# Shaping a minibinder against a Bacillaceae protein

A lysine at the start of a helix is the landmark of this binding site, offering a long, greasy stem and a charged tip. Further along that helix, glycines leave the surface low and open. The target is a group-specific protein from Bacillaceae, or possibly one domain of it, and the binder is a helical miniprotein of 78 residues.

Target sequence: MKFYIASSFQNVETVNALSSKLVENGFQQTYDWTQNEKSVGIEELKEIAIKEKEAVMECELFILLLPGGKGSHTELGIALGSGVKSIYIFAPHSENKKDSLATTFYHLPEVQIFCGSMGEFVDKILKILDNKKR

Starting binder: SARKEFYARMVEEYLREYERVEAEEPSEETEEEMEEYMNLAHPALTALAVVAGFDDIFEILQMETPSELRSMVARLMS

The two are predicted to dock like this:
Amino acid sequence: MKFYIASSFQNVETVNALSSKLVENGFQQTYDWTQNEKSVGIEELKEIAIKEKEAVMECELFILLLPGGKGSHTELGIALGSGVKSIYIFAPHSENKKDSLATTFYHLPEVQIFCGSMGEFVDKILKILDNKKR
Amino acid sequence: SARKEFYARMVEEYLREYERVEAEEPSEETEEEMEEYMNLAHPALTALAVVAGFDDIFEILQMETPSELRSMVARLMS
């Protein structure tokens, strides 16, 4: 299953931990933006944006790992508009924010919200894969 | 198209909430709430753009004001 993780640069460690767990379970990351250089020119930013757009459109599992920003929410919009099969908002440190996040995103009916540990989130994702086998 | 109209309505609803909060007394809390509404309006606008076949997502990423987002909605719905 192909996946894309959108987040902010402050979350690189958490993004890489999630990515590693998914890859260990046979998932394929469509683009690893955590390896991008932070200080680049406008033309390189446009090229990166094209690559990220294509990677989001190609994925079967889109994950927005909170906290995010303008760029990661733009990628959520790409996933929504292109009809990505599985769209998750993952909030690993925000058990109290689950109800708040639901209120914030209730206008996005395609979006599923998960608040909990990374292990619990990965287990949920793996159960979705098992259900597709049936 | 029903999908274009759905996303256009979502953009407008988030922008109305943004402007409602903007009219309140400025504070860290209202600024955070305004940012949250803009972060919801942007994905809705991007979804509309993708459905409408608009290629330049980078142009959308540069937009920061309700006026800019509404102008883009009008362009995409035409």

Every structure and binding effect here is inferred by computation, and none has been observed in an experiment.

The lysine is the target's Lys70. The binder's second helix lies across the helix it begins, the first reaches toward the target's Leu108 and Glu110, and the third faces the target's Ile42 to Lys53. Each mutant is made from and compared with the reference, the best design up to that point, which is initially the starting binder.

## Y14W

Does Y14W make this a better binder? Yes, the prediction is that it does. Tyr14, in the binder's first helix, only grazes the target's Thr104. Tryptophan rests against Ser100 and Thr104 and hydrogen bonds to the latter, so its larger ring probably spans a gap that tyrosine leaves open. Nearby, the binder's Arg3 gains a salt bridge to Glu110, Phe6 takes over Leu108 from Met10, and Met10 replaces Leu40 against Thr104. This mutant becomes the reference.

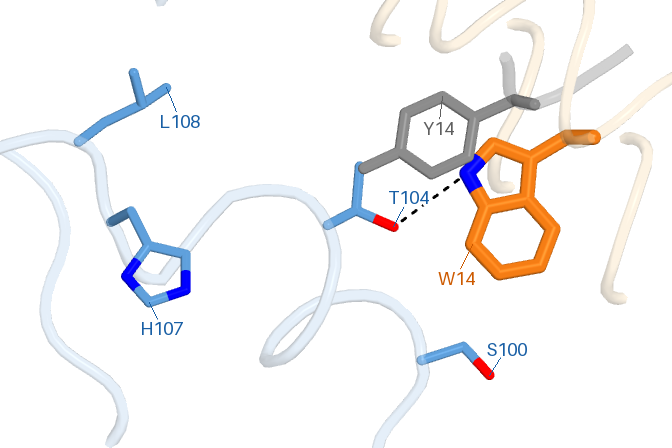
Y14W near the target's Ser100 and Thr104, with the old side chain gray, the new one orange and target residues blue. Here and below, any dashes link polar atoms that lie close in one sampled model; the text follows the consensus of the predictions, so the two can differ.

## T46G

If T46G were adopted, would it be worth keeping? No, predicted binding declines with it. Thr46, in the binder's second helix, sits snugly against the target's Thr74, Gly77 and Ile78, whereas glycine hardly reaches them. Removing the side chain probably leaves a hollow in the middle of the interface, and glycine also tends to loosen a helix. The binder's Arg3 loses its salt bridge too. Thr46 stays.

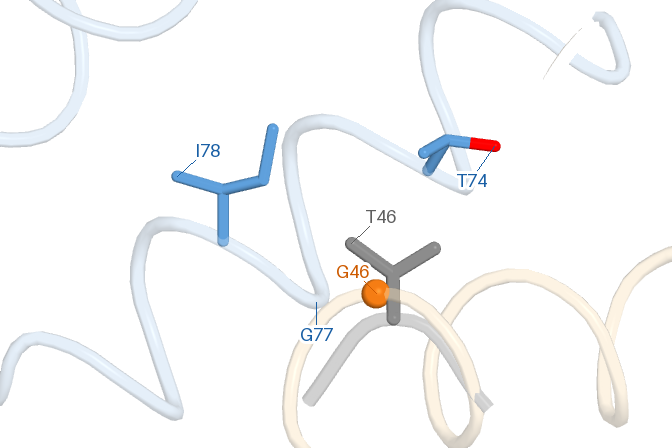
T46G beside the target's Thr74, Gly77 and Ile78.

## I57N

True or false: I57N weakens the binder's predicted hold on the target. True, and by a large margin. Ile57, in the binder's third helix, lies against the target's Lys53 and Ile78, and asparagine keeps only Ile78. A polar amide is probably a poor partner for an isoleucine and a lysine's hydrocarbon stem. A new salt bridge from the binder's Glu64 to Lys70 does not rescue the mutant, and Ile57 is retained.

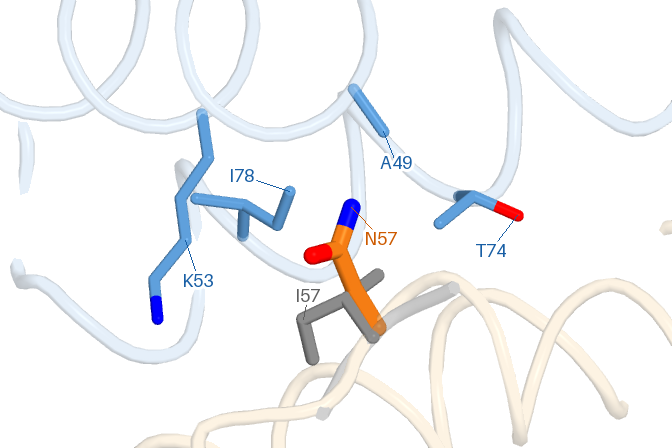
I57N with the target's Ala49, Lys53, Thr74 and Ile78.

## E64L

Is the binder expected to do better with E64L? No, far worse. Glu64, in a binder loop, just brushes the target's Lys70, and leucine finds no lasting partner. Farther off, the binder's Met10 loses Thr104, Trp14 loses its hydrogen bond, and Val50 leaves Ser82. The pose may have shifted, but the faint contact at position 64 does not explain so large a drop. The mutation is discarded.

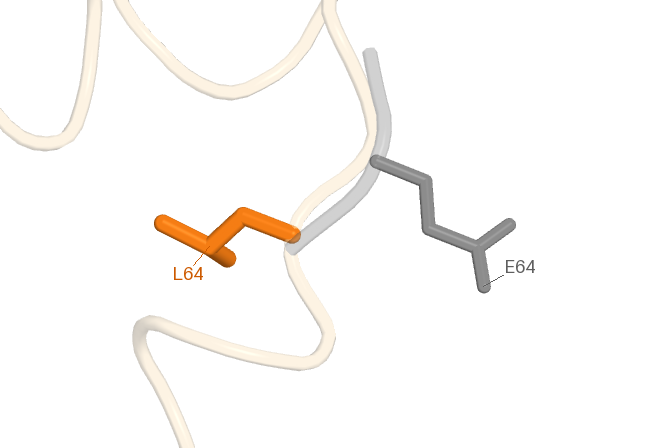
E64L, with the old binder laid onto the new pose and no target residue close enough to draw.

## F58V

Would F58V be worth keeping for binding purposes? No, modelled binding falls steeply. Phe58, in the binder's third helix, spreads its ring over the target's Ile42, Leu45, Lys46 and Ala49. Valine reaches only Lys46. It is hydrophobic too, but apparently too short to cover this patch, and its branched shape is less comfortable in a helix. The reference keeps Phe58.

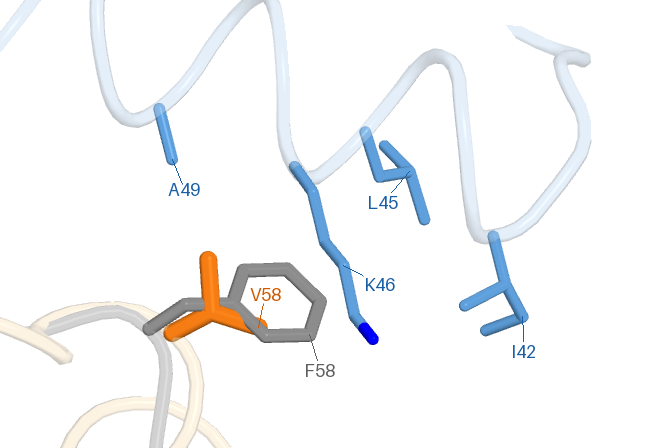
F58V facing the target's Ile42, Leu45, Lys46 and Ala49.

## H42F

True or false: H42F makes for a weaker binder. False, it is predicted to be stronger. Both histidine and phenylalanine at this position in the binder's second helix lean on the target's Lys70, while the binder's Leu61 gives up some contact with that lysine. The contacts alone do not explain the gain. Possibly a side chain that cannot pick up a positive charge, as histidine can, makes an easier neighbor for lysine. The reference now carries Y14W and H42F.

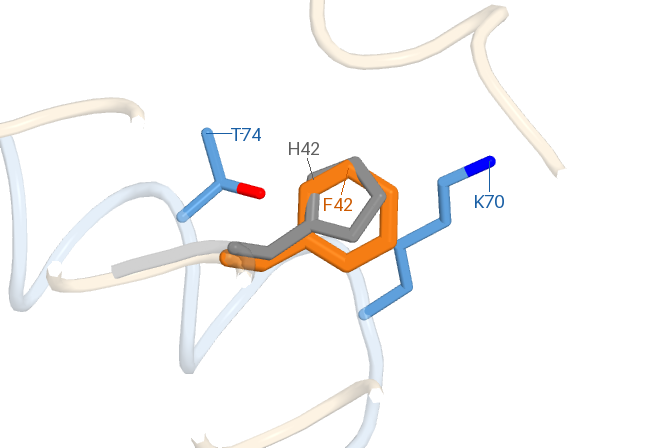
H42F next to the target's Lys70 and Thr74.

## D55Q

Does D55Q improve the binder? No, its predicted binding is about the same. Asp55, in the loop before the binder's third helix, hydrogen bonds to the target's Lys53 through its backbone. Glutamine preserves that bond and adds one from its side chain. Exposed hydrogen bonds compete with water, and the negative charge is gone, which may be why nothing is gained. Asp55 remains.

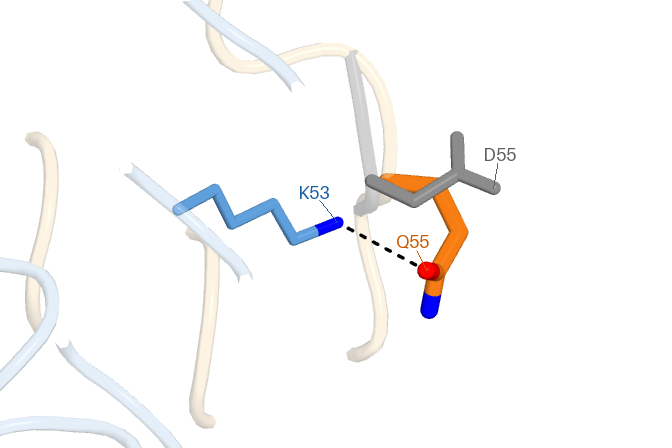
D55Q alongside the target's Lys53.

## F42T

If F42T were adopted, would binding benefit? No, it is computed to decline sharply. The binder's Phe42 lies along the target's Lys70, but threonine touches Thr74 instead. The short, branched side chain seems unable to reach the lysine. Across the interface, the binder's Met10 also loses Thr104 and Trp14 loses its hydrogen bond. Phe42 is kept.

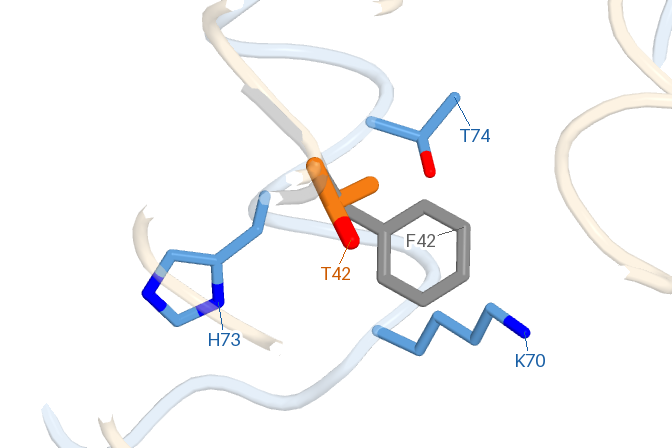
F42T among the target's Lys70, His73 and Thr74.

## F42N

True or false: F42N lowers predicted binding. True, it becomes weaker. Asparagine at binder position 42 also leaves the target's Lys70 for Thr74, nestling against it and hydrogen bonding to both its backbone and its side chain. Those bonds may soften the loss relative to threonine, but they do not appear to replace the contact with the lysine. The reference is unchanged.

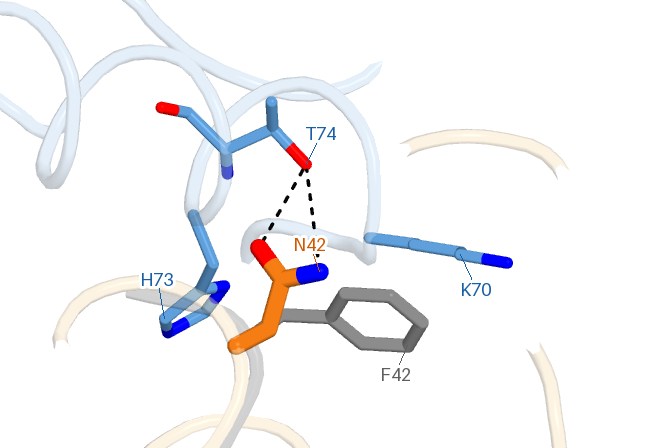
F42N with the target's Lys70, His73 and Thr74.

## P43A

Does P43A make this a better binder? Yes, according to the prediction. Pro43, within the binder's second helix, meets the target's His73, Leu76 and Phe105, and alanine keeps His73 and Leu76. One turn away, the binder's Asn39 gains contact with Gly69 and a hydrogen bond to the backbone of Lys70. Proline lacks the backbone hydrogen that a regular helix needs, so replacing it plausibly lets this stretch settle more closely. P43A joins Y14W and H42F in the reference.

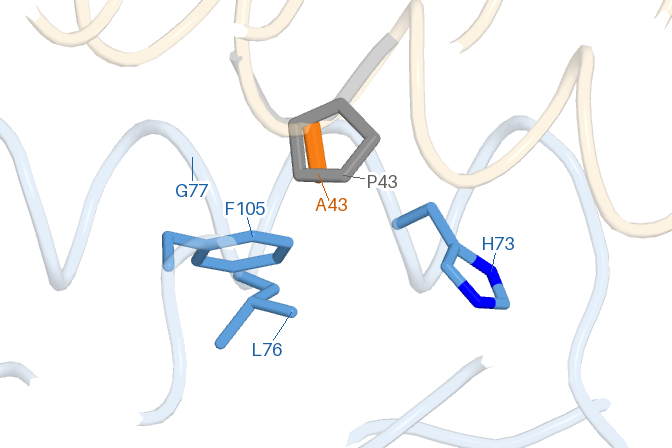
P43A against the target's His73, Leu76, Gly77 and Phe105.

## A43S

Would A43S be worth adopting? Not especially, as modelled binding barely changes. Serine trades the binder alanine's contacts with the target's His73 and Leu76 for a hydrogen bond to the His73 backbone and a contact with Phe105. The exchange looks even, suggesting that either small residue serves in place of proline. Ala43 stays.

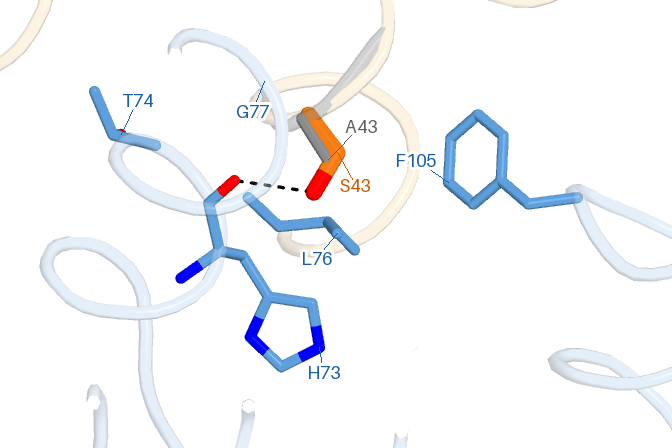
A43S near the target's His73, Leu76 and Phe105.

## F42Q

True or false: F42Q makes the binder weaker. False, its predicted binding hardly shifts. Glutamine lies against the target's Lys70 as phenylalanine does. The binder's Leu61 regains contact with that lysine, while Asn39 loses its hydrogen bond there. Taken with the histidine, threonine and asparagine results, this suggests that position 42 needs reach and a reliably neutral side chain more than a ring. The reference retains Phe42.

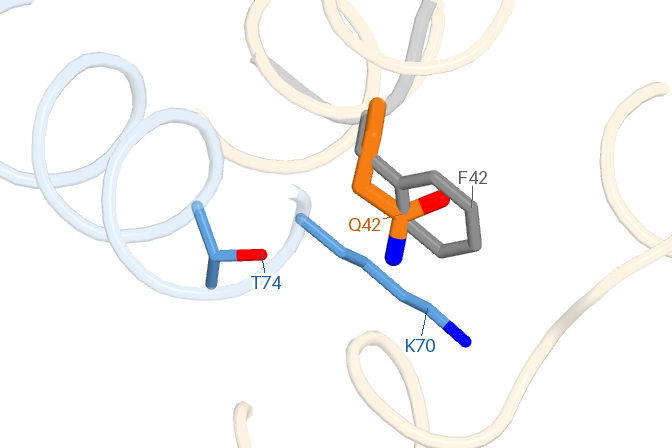
F42Q beside the target's Lys70 and Thr74.

## N39D

Does N39D strengthen the binder? No, it is predicted to be no different. In the binder's second helix, aspartate matches asparagine, touching the target's Gly69 and His73 and hydrogen bonding to the Lys70 backbone. Their similar shapes probably matter more than the added charge. The binder's Trp14 loses its hold on Thr104 at no evident cost, a caution against blaming earlier declines on that hydrogen bond alone. Asn39 is kept.

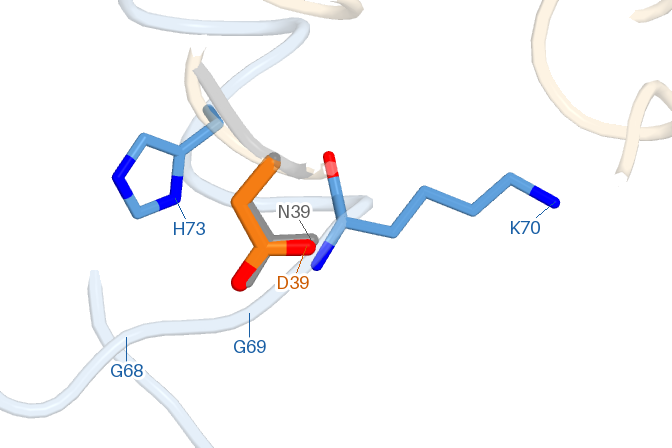
N39D by the target's Gly69, Lys70 and His73.

## E64Y

If E64Y were adopted, would it earn its place? Not especially, since computed binding is essentially level. Like glutamate, tyrosine in this binder loop only skims the target's Lys70. Elsewhere, the binder's Tyr7 meets Phe105 and Trp14 leaves Thr104. Negative charge at position 64 thus seems dispensable in this reference, and the contacts do not reveal why leucine fared so badly in an earlier one. Glu64 remains.

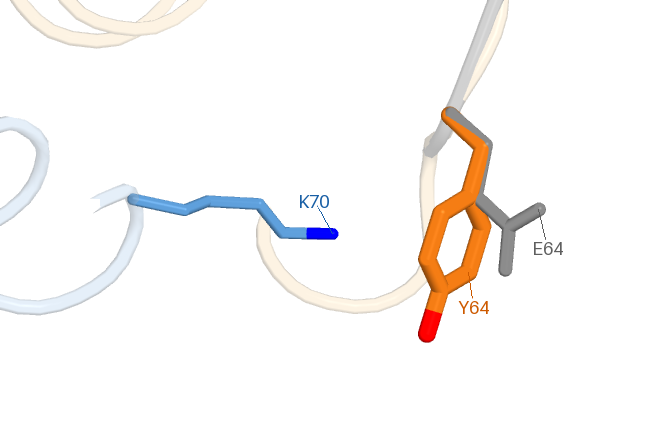
E64Y near the target's Lys70.

## L40F

True or false: L40F weakens predicted binding. False, it stays about where it was. Leu40, in the binder's second helix, touches the target's Phe105, whereas phenylalanine meets His73, Leu101 and Thr104. The larger side chain seems to exchange one resting place for another without a better fit overall. Leu40 stays.

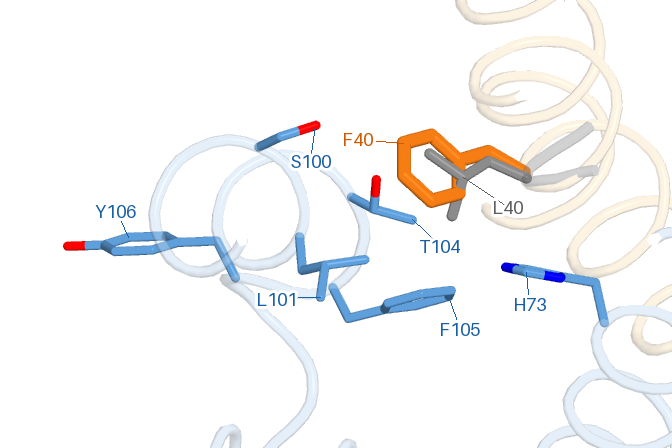
L40F amid the target's His73, Leu101, Thr104 and Phe105.

## N39F

Does N39F make this a better binder? No, the prediction is much the same. Phenylalanine at binder position 39 keeps the target's Gly69 and His73 as neighbors and lies against Lys70, but gives up the hydrogen bond to its backbone. Added surface contact may offset the lost bond. The mutation is not carried forward.

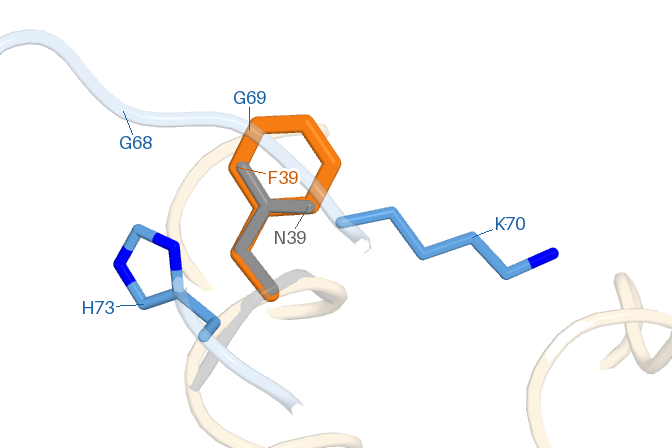
N39F over the target's Gly69, Lys70 and His73.

## What this target wants from a binder

The best design combines Y14W, H42F and P43A. It is predicted to bind far better than the starting binder, with a confidently modelled interface.

Final binder: SARKEFYARMVEEWLREYERVEAEEPSEETEEEMEEYMNLAFAALTALAVVAGFDDIFEILQMETPSELRSMVARLMS

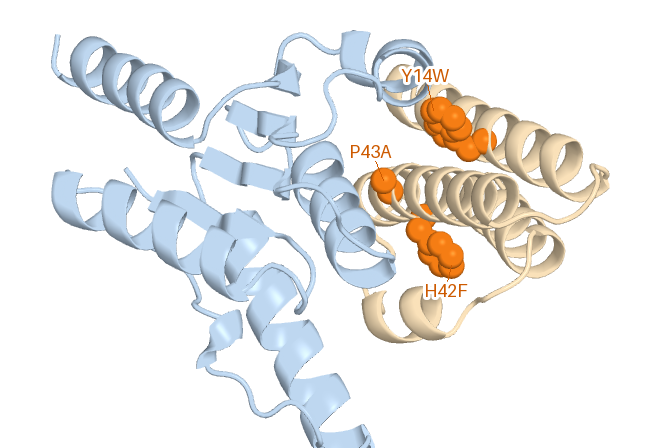
The final complex, with the target pale blue, the binder pale orange and the side chains that differ from the start as orange spheres.

At the center, the predictions favor a proline-free second helix laid closely over the target's His73 to Ser82. That means a small residue such as alanine or serine at binder position 43, and threonine over glycine at 46. The binder's Ala47, Val50 and Val51 cover the surface around the target's Gly77 and Gly81, though they are untested here.

The target's Lys70 appears to want a neutral side chain long enough to lie along it, such as phenylalanine or glutamine at binder position 42. The backbones of the binder's Leu61 and Met63 also hydrogen bond to it. On the flanks, the predictions favor hydrophobic bulk, with Trp14 by the target's Ser100 and Thr104, Ile57 against Lys53 and Ile78, and Phe58 over Ile42 to Lys46. Modelled salt bridges line the rim, from the binder's Arg3, Glu36 and Asp55 to the target's Glu110, Lys97 and Lys53, respectively.

Binder positions 39, 40 and 55 tolerate the substitutions tried, without predicted gain. The predictions argue against shortening the side chains at 42, 46 and 58, placing asparagine at 57 or leucine at 64, and counting on new hydrogen bonds to make up for lost close contact.